# Editing an antibody Fv against a Veg family protein

Our target is a Veg family protein from Bacillota: MGKSNITDIRQHLEGHVGNKVQISANKGRKRIVLQEGVLESTYPCVFMVRVKEDRGSYEHQVTYMYSDVLTEDVVIEFV

Our starting Fv, with its heavy (HC) and light (LC) chains each numbered sequentially: VH: EVQLVQSGAEVKKPGESLKISCKGSGYRFTFHRIHWVRQAPGQRLEWMGSIYPLTGRPAYNQKFKDRFVFSLDTSVSTAYLQISSLKAEDTAVYYCARTDMASLAYWGQGTTVTVSS VL: DIQMTQSPSSVSASVGDRVTITCSASQGDDGILNWYQQKPGKAPKLLIYHASTLQSGVPSRFSGSGSGTDFTLTISSLQPEDFATYYCQYYASLTATFGGGTKLEIK

Here is the predicted structure of the unmutated complex.
Amino acid sequence: MGKSNITDIRQHLEGHVGNKVQISANKGRKRIVLQEGVLESTYPCVFMVRVKEDRGSYEHQVTYMYSDVLTEDVVIEFV
Amino acid sequence: EVQLVQSGAEVKKPGESLKISCKGSGYRFTFHRIHWVRQAPGQRLEWMGSIYPLTGRPAYNQKFKDRFVFSLDTSVSTAYLQISSLKAEDTAVYYCARTDMASLAYWGQGTTVTVSS
Amino acid sequence: DIQMTQSPSSVSASVGDRVTITCSASQGDDGILNWYQQKPGKAPKLLIYHASTLQSGVPSRFSGSGSGTDFTLTISSLQPEDFATYYCQYYASLTATFGGGTKLEIK
């Protein structure tokens, strides 16, 4: 049952590749990590966001699992 | 352009039920968490809980896990707060609000609920 | 459970005054602190998010600072429209905890 819900999340995201996203990720009991970037790619179990840091002088990819979106350890929002 | 429009004021008797709606427009409803916030007359803002339309999962403040139910109808971009077995202390203004990067950037206009005998 | 202690609970000030409002979180987490203004009969309005970032359309006389457990909202020169109640709000683990509020009144 969780696998079909993961497929639904992936399908929602596939239509938004290239869009600006905001990610709130729970990195344990006491902390939220905020990321802003572009949804770059979707894969069967993960998606990747390209994040710019240092006022755009440095870019890197961050990988997120659809299962973490399903459990809401990762919350994704579009700008 | 982002708007949250709530249903109108309600006057109820103890023991009755009600359902408040919060319709979102101007954004991708599925991807933004909706929070419910209560404010009794003259009192502070009180967080009741939230629901994430993408997963359909509610998260309740422990204080509000009884008699209060969050639900959604994503086909009409609407969140609902249902309150059963109303009590006088449920008299309050109820707000919905949408998150934006872990802040409540957009608020509904509020729904005033009065519970009196 | 994070508890937010907001002080003062009320403040009386004159137009042109500088006003400082503080919030303290009970734990030193990496949560997100936001500030809201609420006028009677109206929904709260986001003023400052992520401790120090000014929301669009909010006058520059509002500023926020702080990190960790201690946060401050400053209004540098009060205007007549600033008399309202102010709330801090701490966001962590998908929960939103409001401070007790600070009522800013005309002196």

Every structure and binding change here is a computer's prediction, not an experimental observation.

## HC Phe31→Asn/Thr99→Ser

We begin with HC Phe31, which nestles against target His12, Leu13, His16 and Phe78, and HC Thr99, which grazes target Glu77. With Asn and Ser in their places, the variant is expected to be a much weaker binder. It cannot be reliably positioned on the target. Losing the phenyl ring is the likelier cause, though the edits come together.

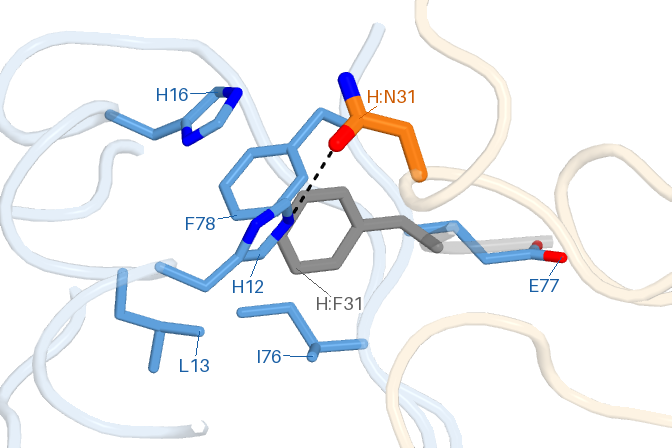
HC Phe31→Asn near target His12, Leu13, His16 and Phe78, with the old side chain gray, the new one orange and target residues blue. Each close-up shows one of several predicted models, with close polar atoms joined by dashes; the description keeps to bonds found in a majority of the models.

## HC Tyr52→His

HC Tyr52 lies against target Glu72 and Val75 and hydrogen-bonds to the backbone of Ile76. Put His there, and the modelled interface deteriorates sharply. No dependable binding arrangement emerges, perhaps because the shorter side chain cannot both cover the valine and reach that backbone.

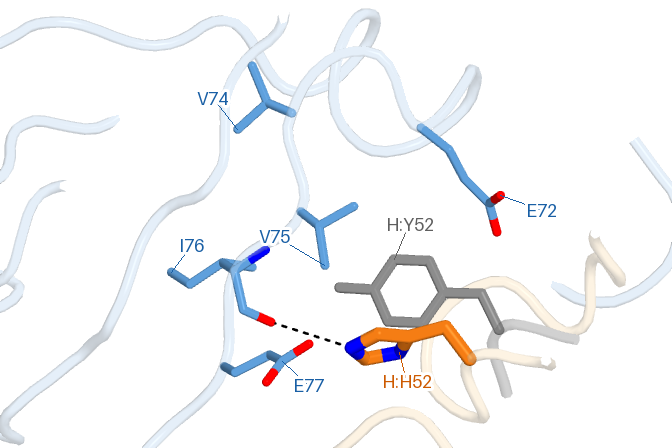
HC Tyr52→His beside target Glu72, Val75 and Ile76.

## HC Leu54→Lys/LC Leu94→Pro

HC Leu54, resting on target Ile9 and His12, becomes Lys, while LC Leu94, brushing target Glu72 and Val75, becomes Pro. We expect a far weaker binder. Its placement is uncertain, and either a charge on a partly greasy patch or a proline constraining the loop could be responsible.

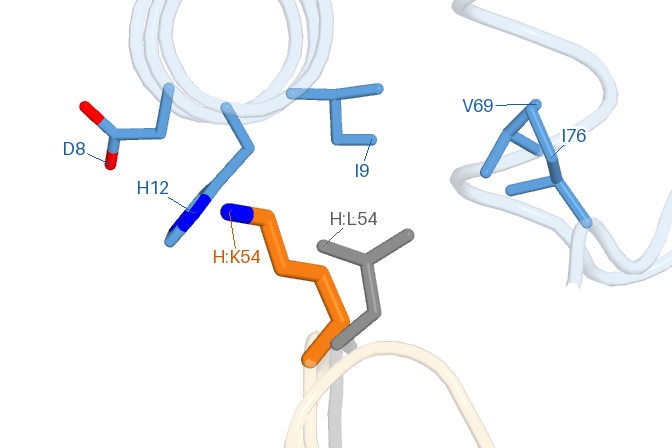
HC Leu54→Lys, overlaid on the earlier pose, near target Ile9 and His12.

## LC Asp29→Phe/Ser93→Arg

LC Asp29 touches target Lys30, and LC Ser93 only skims target Asn26, Arg29 and Ile32. With Phe and Arg, the modelled interface improves, and this variant becomes the current lead.

Arg93 contacts target Asn26, hydrogen-bonds to the Thr71 backbone and forms a salt bridge with Asp73, whereas Phe29 finds no lasting partner. The arginine's reach and charge offer a plausible explanation, but neither edit is tested alone.

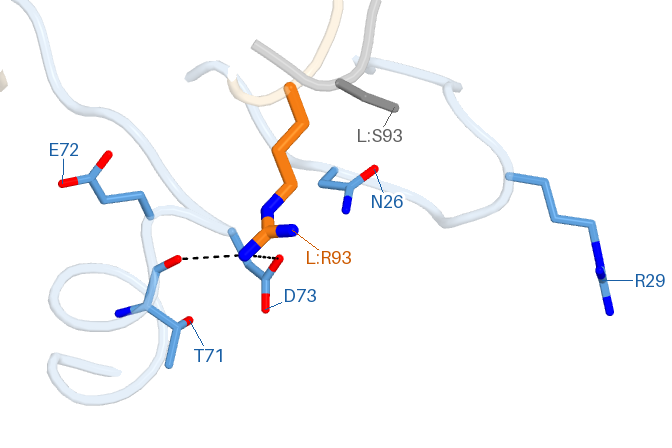
LC Ser93→Arg among target Asn26, Thr71 and Asp73.

## HC His32→Asp/LC Ile32→Leu

HC His32 leans on target Glu77 and hydrogen-bonds to the Phe78 backbone; LC Ile32 meets the target's own Ile32. Changed to Asp and Leu, they give what is expected to be a weaker binder. The Fv sits differently, with Asp32 disengaged and Leu32 against target Val79. Repulsion between the aspartate and target Glu77 may contribute.

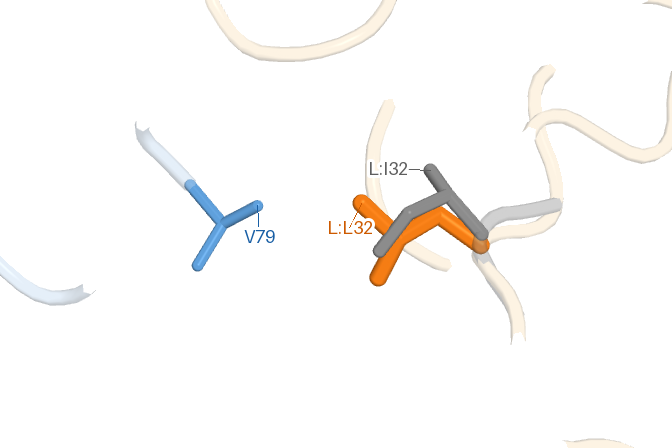
LC Ile32→Leu near target Val79, with the old binder overlaid on the new pose.

## HC Tyr52→Gln/Thr99→Tyr

Now Gln replaces HC Tyr52, the partner of target Glu72, Val75 and Ile76, and Tyr replaces HC Thr99, which in the current lead hydrogen-bonds to target Glu77. The modelled interface deteriorates badly. There is no trustworthy structure to inspect, but Gln lacks tyrosine's broad ring, and the added bulk at 99 might also interfere.

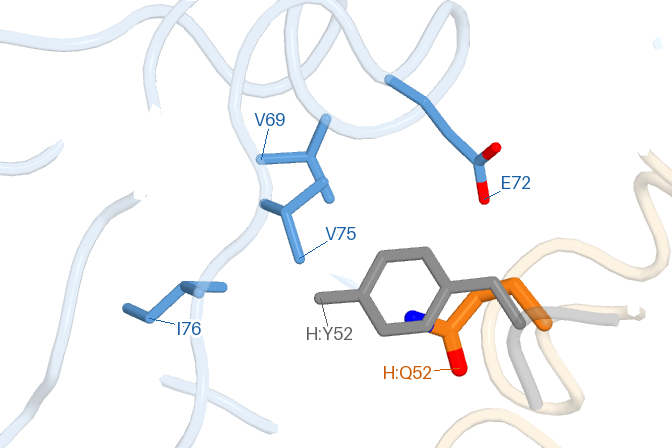
HC Tyr52→Gln alongside target Glu72, Val75 and Ile76.

## LC His50→Tyr

What about Tyr for LC His50, which sits against target Leu34? The modelled interface is essentially unchanged in quality, so we keep His. Tyr50 makes the same contact, although LC Ile32 loses touch with target Ile32. Either ring seems adequate beside this leucine.

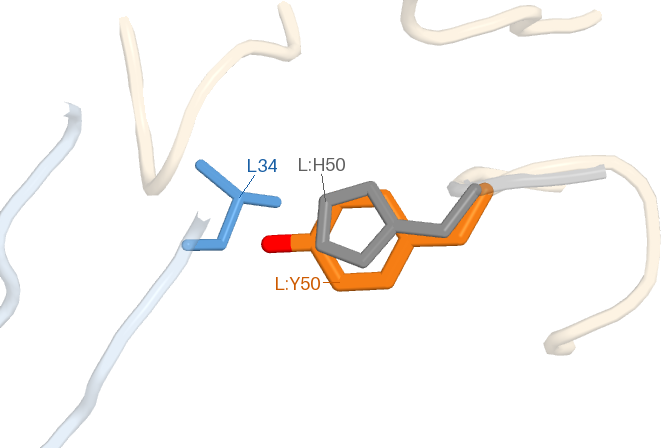
LC His50→Tyr next to target Leu34.

## HC Met101→Phe/LC Ala92→Leu

HC Met101 contacts target Gln22 and Glu36, and its backbone hydrogen-bonds to Glu77. LC Ala92 just reaches target Ile32. Swapping in Phe and Leu yields a variant expected to be a stronger binder, and both edits join the current lead.

Phe101 preserves the backbone bond and spreads over target Gln22, Leu34 and Gln35. Leu92 fits against target Lys30, Arg31 and Ile32. Larger nonpolar side chains probably cover these strands better, since even Lys and Arg offer greasy stems. We cannot divide the credit.

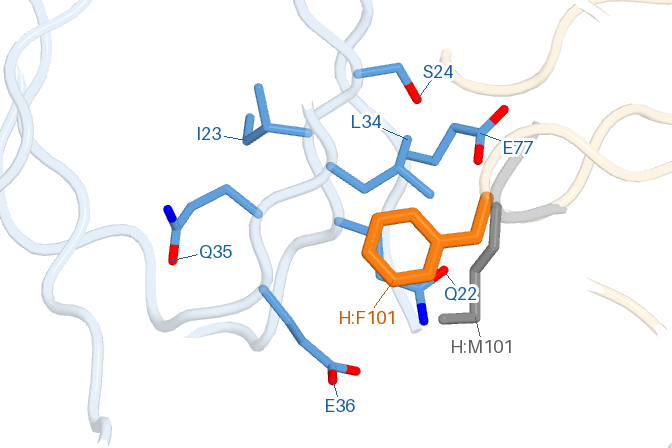
HC Met101→Phe with target Gln22, Leu34, Gln35, Glu36 and Glu77.

## HC Arg28→Lys/LC Gly31→Arg

HC Arg28, which touches and hydrogen-bonds to target His16, becomes Lys. LC Gly31, lightly meeting target Lys30 and Ile32, becomes Arg. The modelled interface deteriorates.

Lys28 contacts target His16 and Phe78 without the hydrogen bond, and Arg31 has no stable partner. LC Asp30 also loses its backbone bond to target Lys30, so replacing glycine may disturb a loop facing an already positive surface.

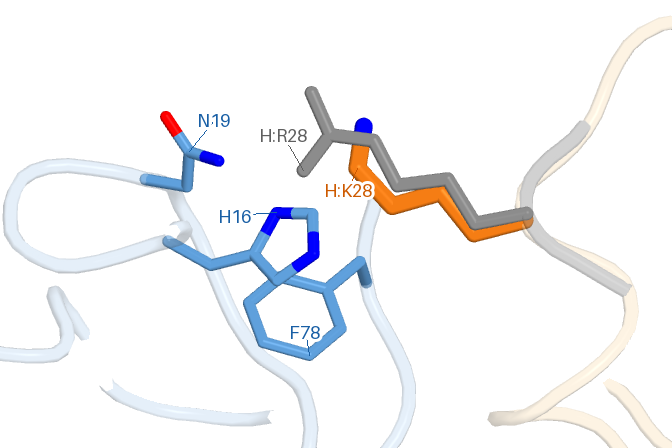
HC Arg28→Lys by target His16 and Phe78.

## HC Arg33→Glu/LC Arg93→Phe

HC Arg33 forms a salt bridge with target Glu72. LC Arg93 now lies along target Arg29, despite their like charges, and hydrogen-bonds to its backbone. With Glu and Phe respectively, a much weaker binder is expected. No convincing pose appears. Setting an acid opposite target Glu72 is an obvious suspect, though Phe also gives up a hydrogen bond.

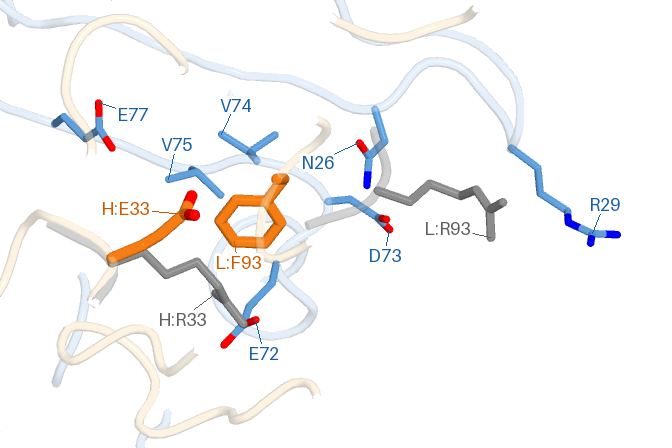
LC Arg93→Phe and HC Arg33→Glu, overlaid on the earlier pose, near target Arg29, Glu72 and Asp73.

## HC Ile51→Gln/Thr55→His

HC Ile51 has no regular target contact. HC Thr55 touches target Leu70 and Glu72, hydrogen-bonds to Glu72, and reaches Ser4 through a backbone hydrogen bond. On changing them to Gln and His, the modelled interface deteriorates greatly.

Yet His55 retains all but the Ser4 bond, and Gln51 stays off the target. HC Arg57 slips from target Glu72, but the contacts hardly explain so large a drop.

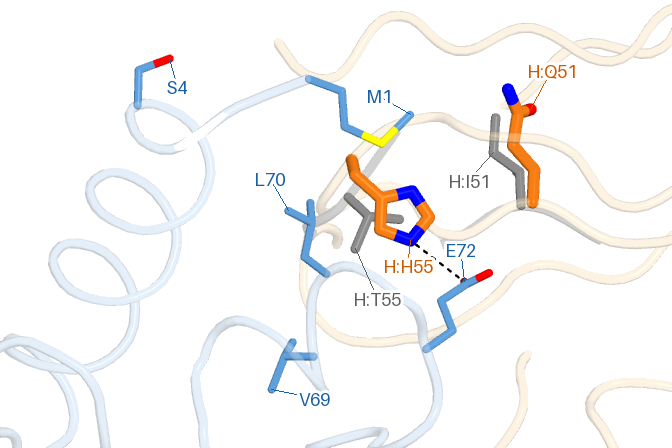
HC Thr55→His and Ile51→Gln, with target Ser4, Leu70 and Glu72.

## LC Ile32→Arg

In the current lead, LC Ile32 rests on target Ile32 and Leu34. The Arg variant is expected to be a far weaker binder. It keeps the Leu34 contact and hydrogen-bonds to the target Ile32 backbone, but both it and LC Tyr91 stop nestling against that isoleucine. A long, charged side chain apparently suits this nonpolar patch poorly.

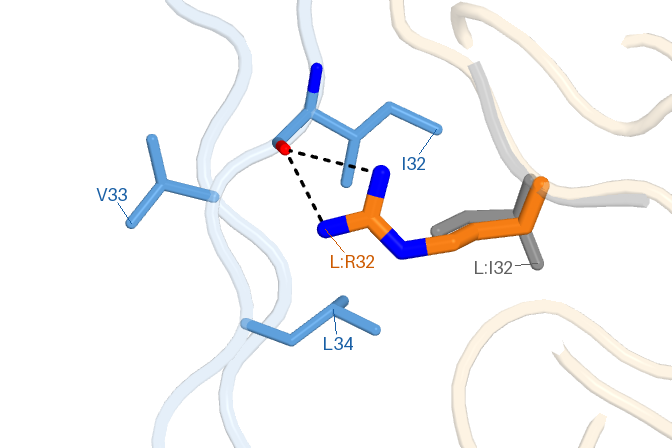
LC Ile32→Arg facing target Ile32 and Leu34.

## HC Gly56→Asn/LC His50→Phe

Here Asn replaces HC Gly56, which grazes target Met1, and Phe replaces LC His50, beside target Leu34. We expect a weaker binder. Asn56 adds a hydrogen bond to the target Met1 backbone and Phe50 keeps the leucine contact, so the contacts leave the loss unexplained.

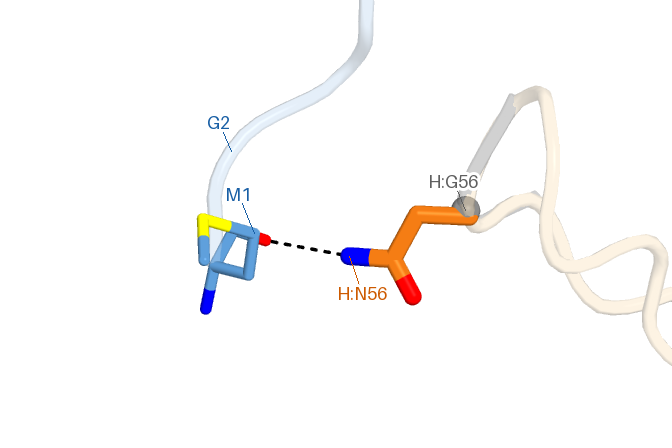
HC Gly56→Asn near target Met1 and Gly2.

## LC Leu94→Asn

LC Leu94 makes only glancing contact with target Glu72 and Val75. With Asn there, the modelled interface improves, and we carry the edit into the current lead.

Asn94 hydrogen-bonds to target Asn26 and the Glu72 backbone. Meanwhile, HC Arg57 gains a salt bridge with target Glu72, and the LC Arg93 backbone bonds to target Asn26. A small amide seems to satisfy polar groups that leucine could not.

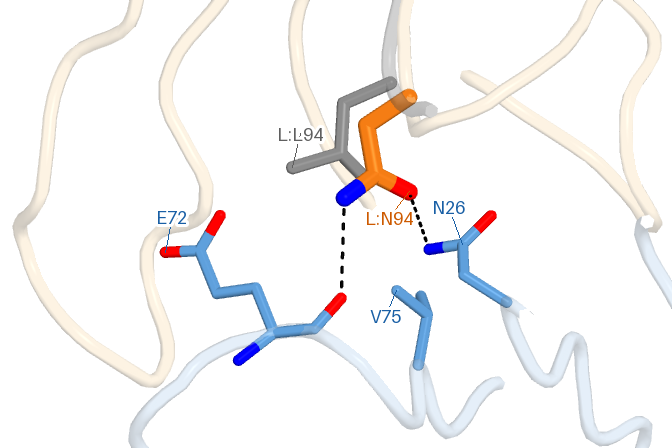
LC Leu94→Asn with target Asn26, Glu72 and Val75.

## HC Tyr52→Arg/Leu54→Lys

HC Tyr52 still engages target Glu72, Val75 and Ile76. HC Leu54 now touches target His12 and Val69, its backbone bonded to Ser4. With Arg and Lys, the modelled interface deteriorates severely. The Fv has no well-defined position, perhaps because flexible, charged side chains replace its nonpolar contacts.

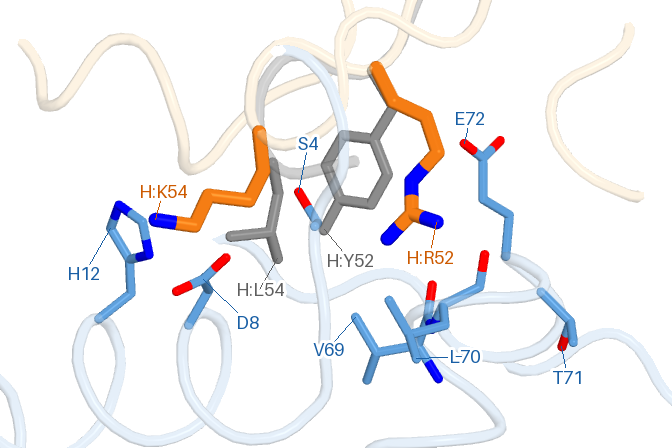
HC Tyr52→Arg and Leu54→Lys, overlaid on the earlier pose, near target His12, Val69 and Glu72.

## LC Leu92→Thr

Take LC Leu92, against target Lys30, Arg31 and Ile32, and make it Thr. The result is expected to be a weaker binder. Thr92 only brushes target Lys30, and LC Tyr91 loses target Ile32. Polar contacts appear elsewhere, but this single edit suggests they do not replace leucine's nonpolar reach.

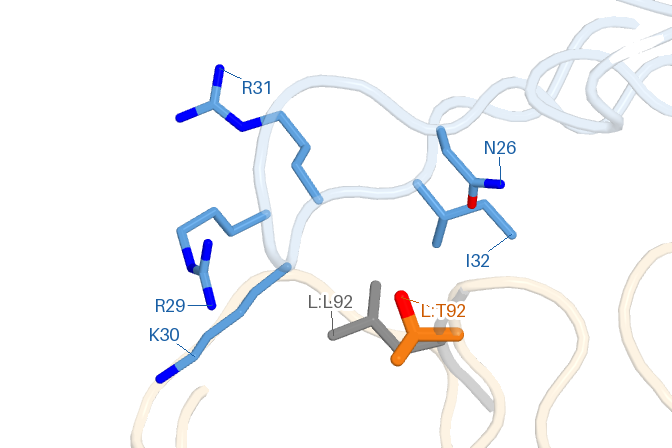
LC Leu92→Thr beside target Lys30, Arg31 and Ile32.

## HC His32→Thr/Arg33→Tyr

Thr replaces HC His32, which engages target Glu77 and the Phe78 backbone, and Tyr replaces HC Arg33, the salt-bridge partner of target Glu72. The modelled interface deteriorates.

Thr32 scarcely reaches target Glu77. Tyr33 hydrogen-bonds to target Glu72 and touches Val75, while HC Tyr52 loses its bond to the target Ile76 backbone. The new contacts probably fail to repay the lost salt bridge and backbone bonds.

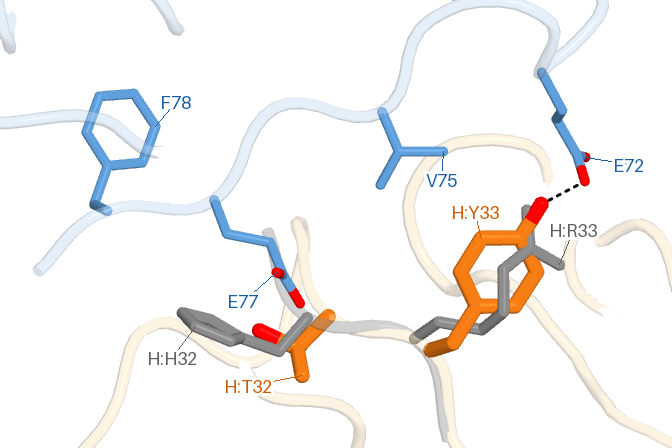
HC Arg33→Tyr and His32→Thr, with target Glu72, Val75, Glu77 and Phe78.

## HC Tyr52→Arg

Arg alone now replaces HC Tyr52 at target Glu72, Val75 and Ile76. This variant is expected to be a much weaker binder.

Arg52 forms a salt bridge with target Glu72 and hydrogen-bonds to the Val69 and Leu70 backbones. However, it abandons target Val75 and Ile76, and HC Arg57 loses its own salt bridge. As with His and Gln, the likely shortfall is tyrosine's combination of nonpolar cover and a well-placed hydroxyl.

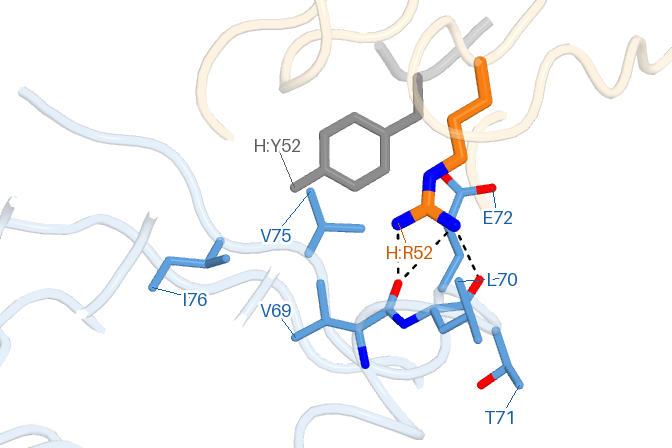
HC Tyr52→Arg among target Val69, Leu70, Glu72, Val75 and Ile76.

## What this target wants

The best design carries HC Met101→Phe and LC Asp29→Phe/Ala92→Leu/Ser93→Arg/Leu94→Asn. It is expected to be a far stronger binder than the starting Fv, and its interface is modelled with confidence.

Its sequence is: VH: EVQLVQSGAEVKKPGESLKISCKGSGYRFTFHRIHWVRQAPGQRLEWMGSIYPLTGRPAYNQKFKDRFVFSLDTSVSTAYLQISSLKAEDTAVYYCARTDFASLAYWGQGTTVTVSS VL: DIQMTQSPSSVSASVGDRVTITCSASQGFDGILNWYQQKPGKAPKLLIYHASTLQSGVPSRFSGSGSGTDFTLTISSLQPEDFATYYCQYYLRNTATFGGGTKLEIK

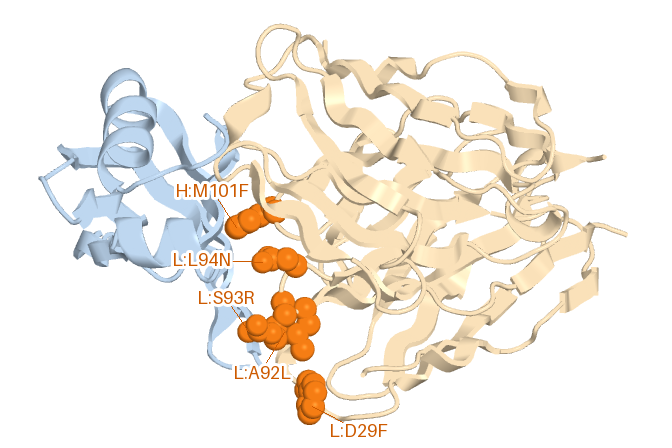
The final complex, with the target pale blue, the binder pale orange and side chains that differ from the start as orange spheres.

The predictions favor nonpolar cover over the target's strands: HC Phe101 on Gln22, Leu34 and Gln35, LC Ile32 on Ile32 and Leu34, and LC Leu92 along Lys30 to Ile32. LC position 50 accepts His or Tyr. Around target His12, they favor retaining HC Phe31 and Leu54, though neither is edited alone.

They also favor precisely placed polar groups. HC Tyr52 and His32 bond to the target backbone at Ile76 and Phe78. HC Arg33, Thr55 and Arg57 surround target Glu72, and LC Asn94 links that residue's backbone to target Asn26. Single edits give the clearest support to HC Tyr52 and LC Ile32, Leu92 and Asn94.

The predictions argue against putting acids opposite target Glu72 or Glu77, placing charges on nonpolar patches, shortening LC Leu92, or trading HC Tyr52 for His, Gln or Arg, even when the trade brings a new salt bridge.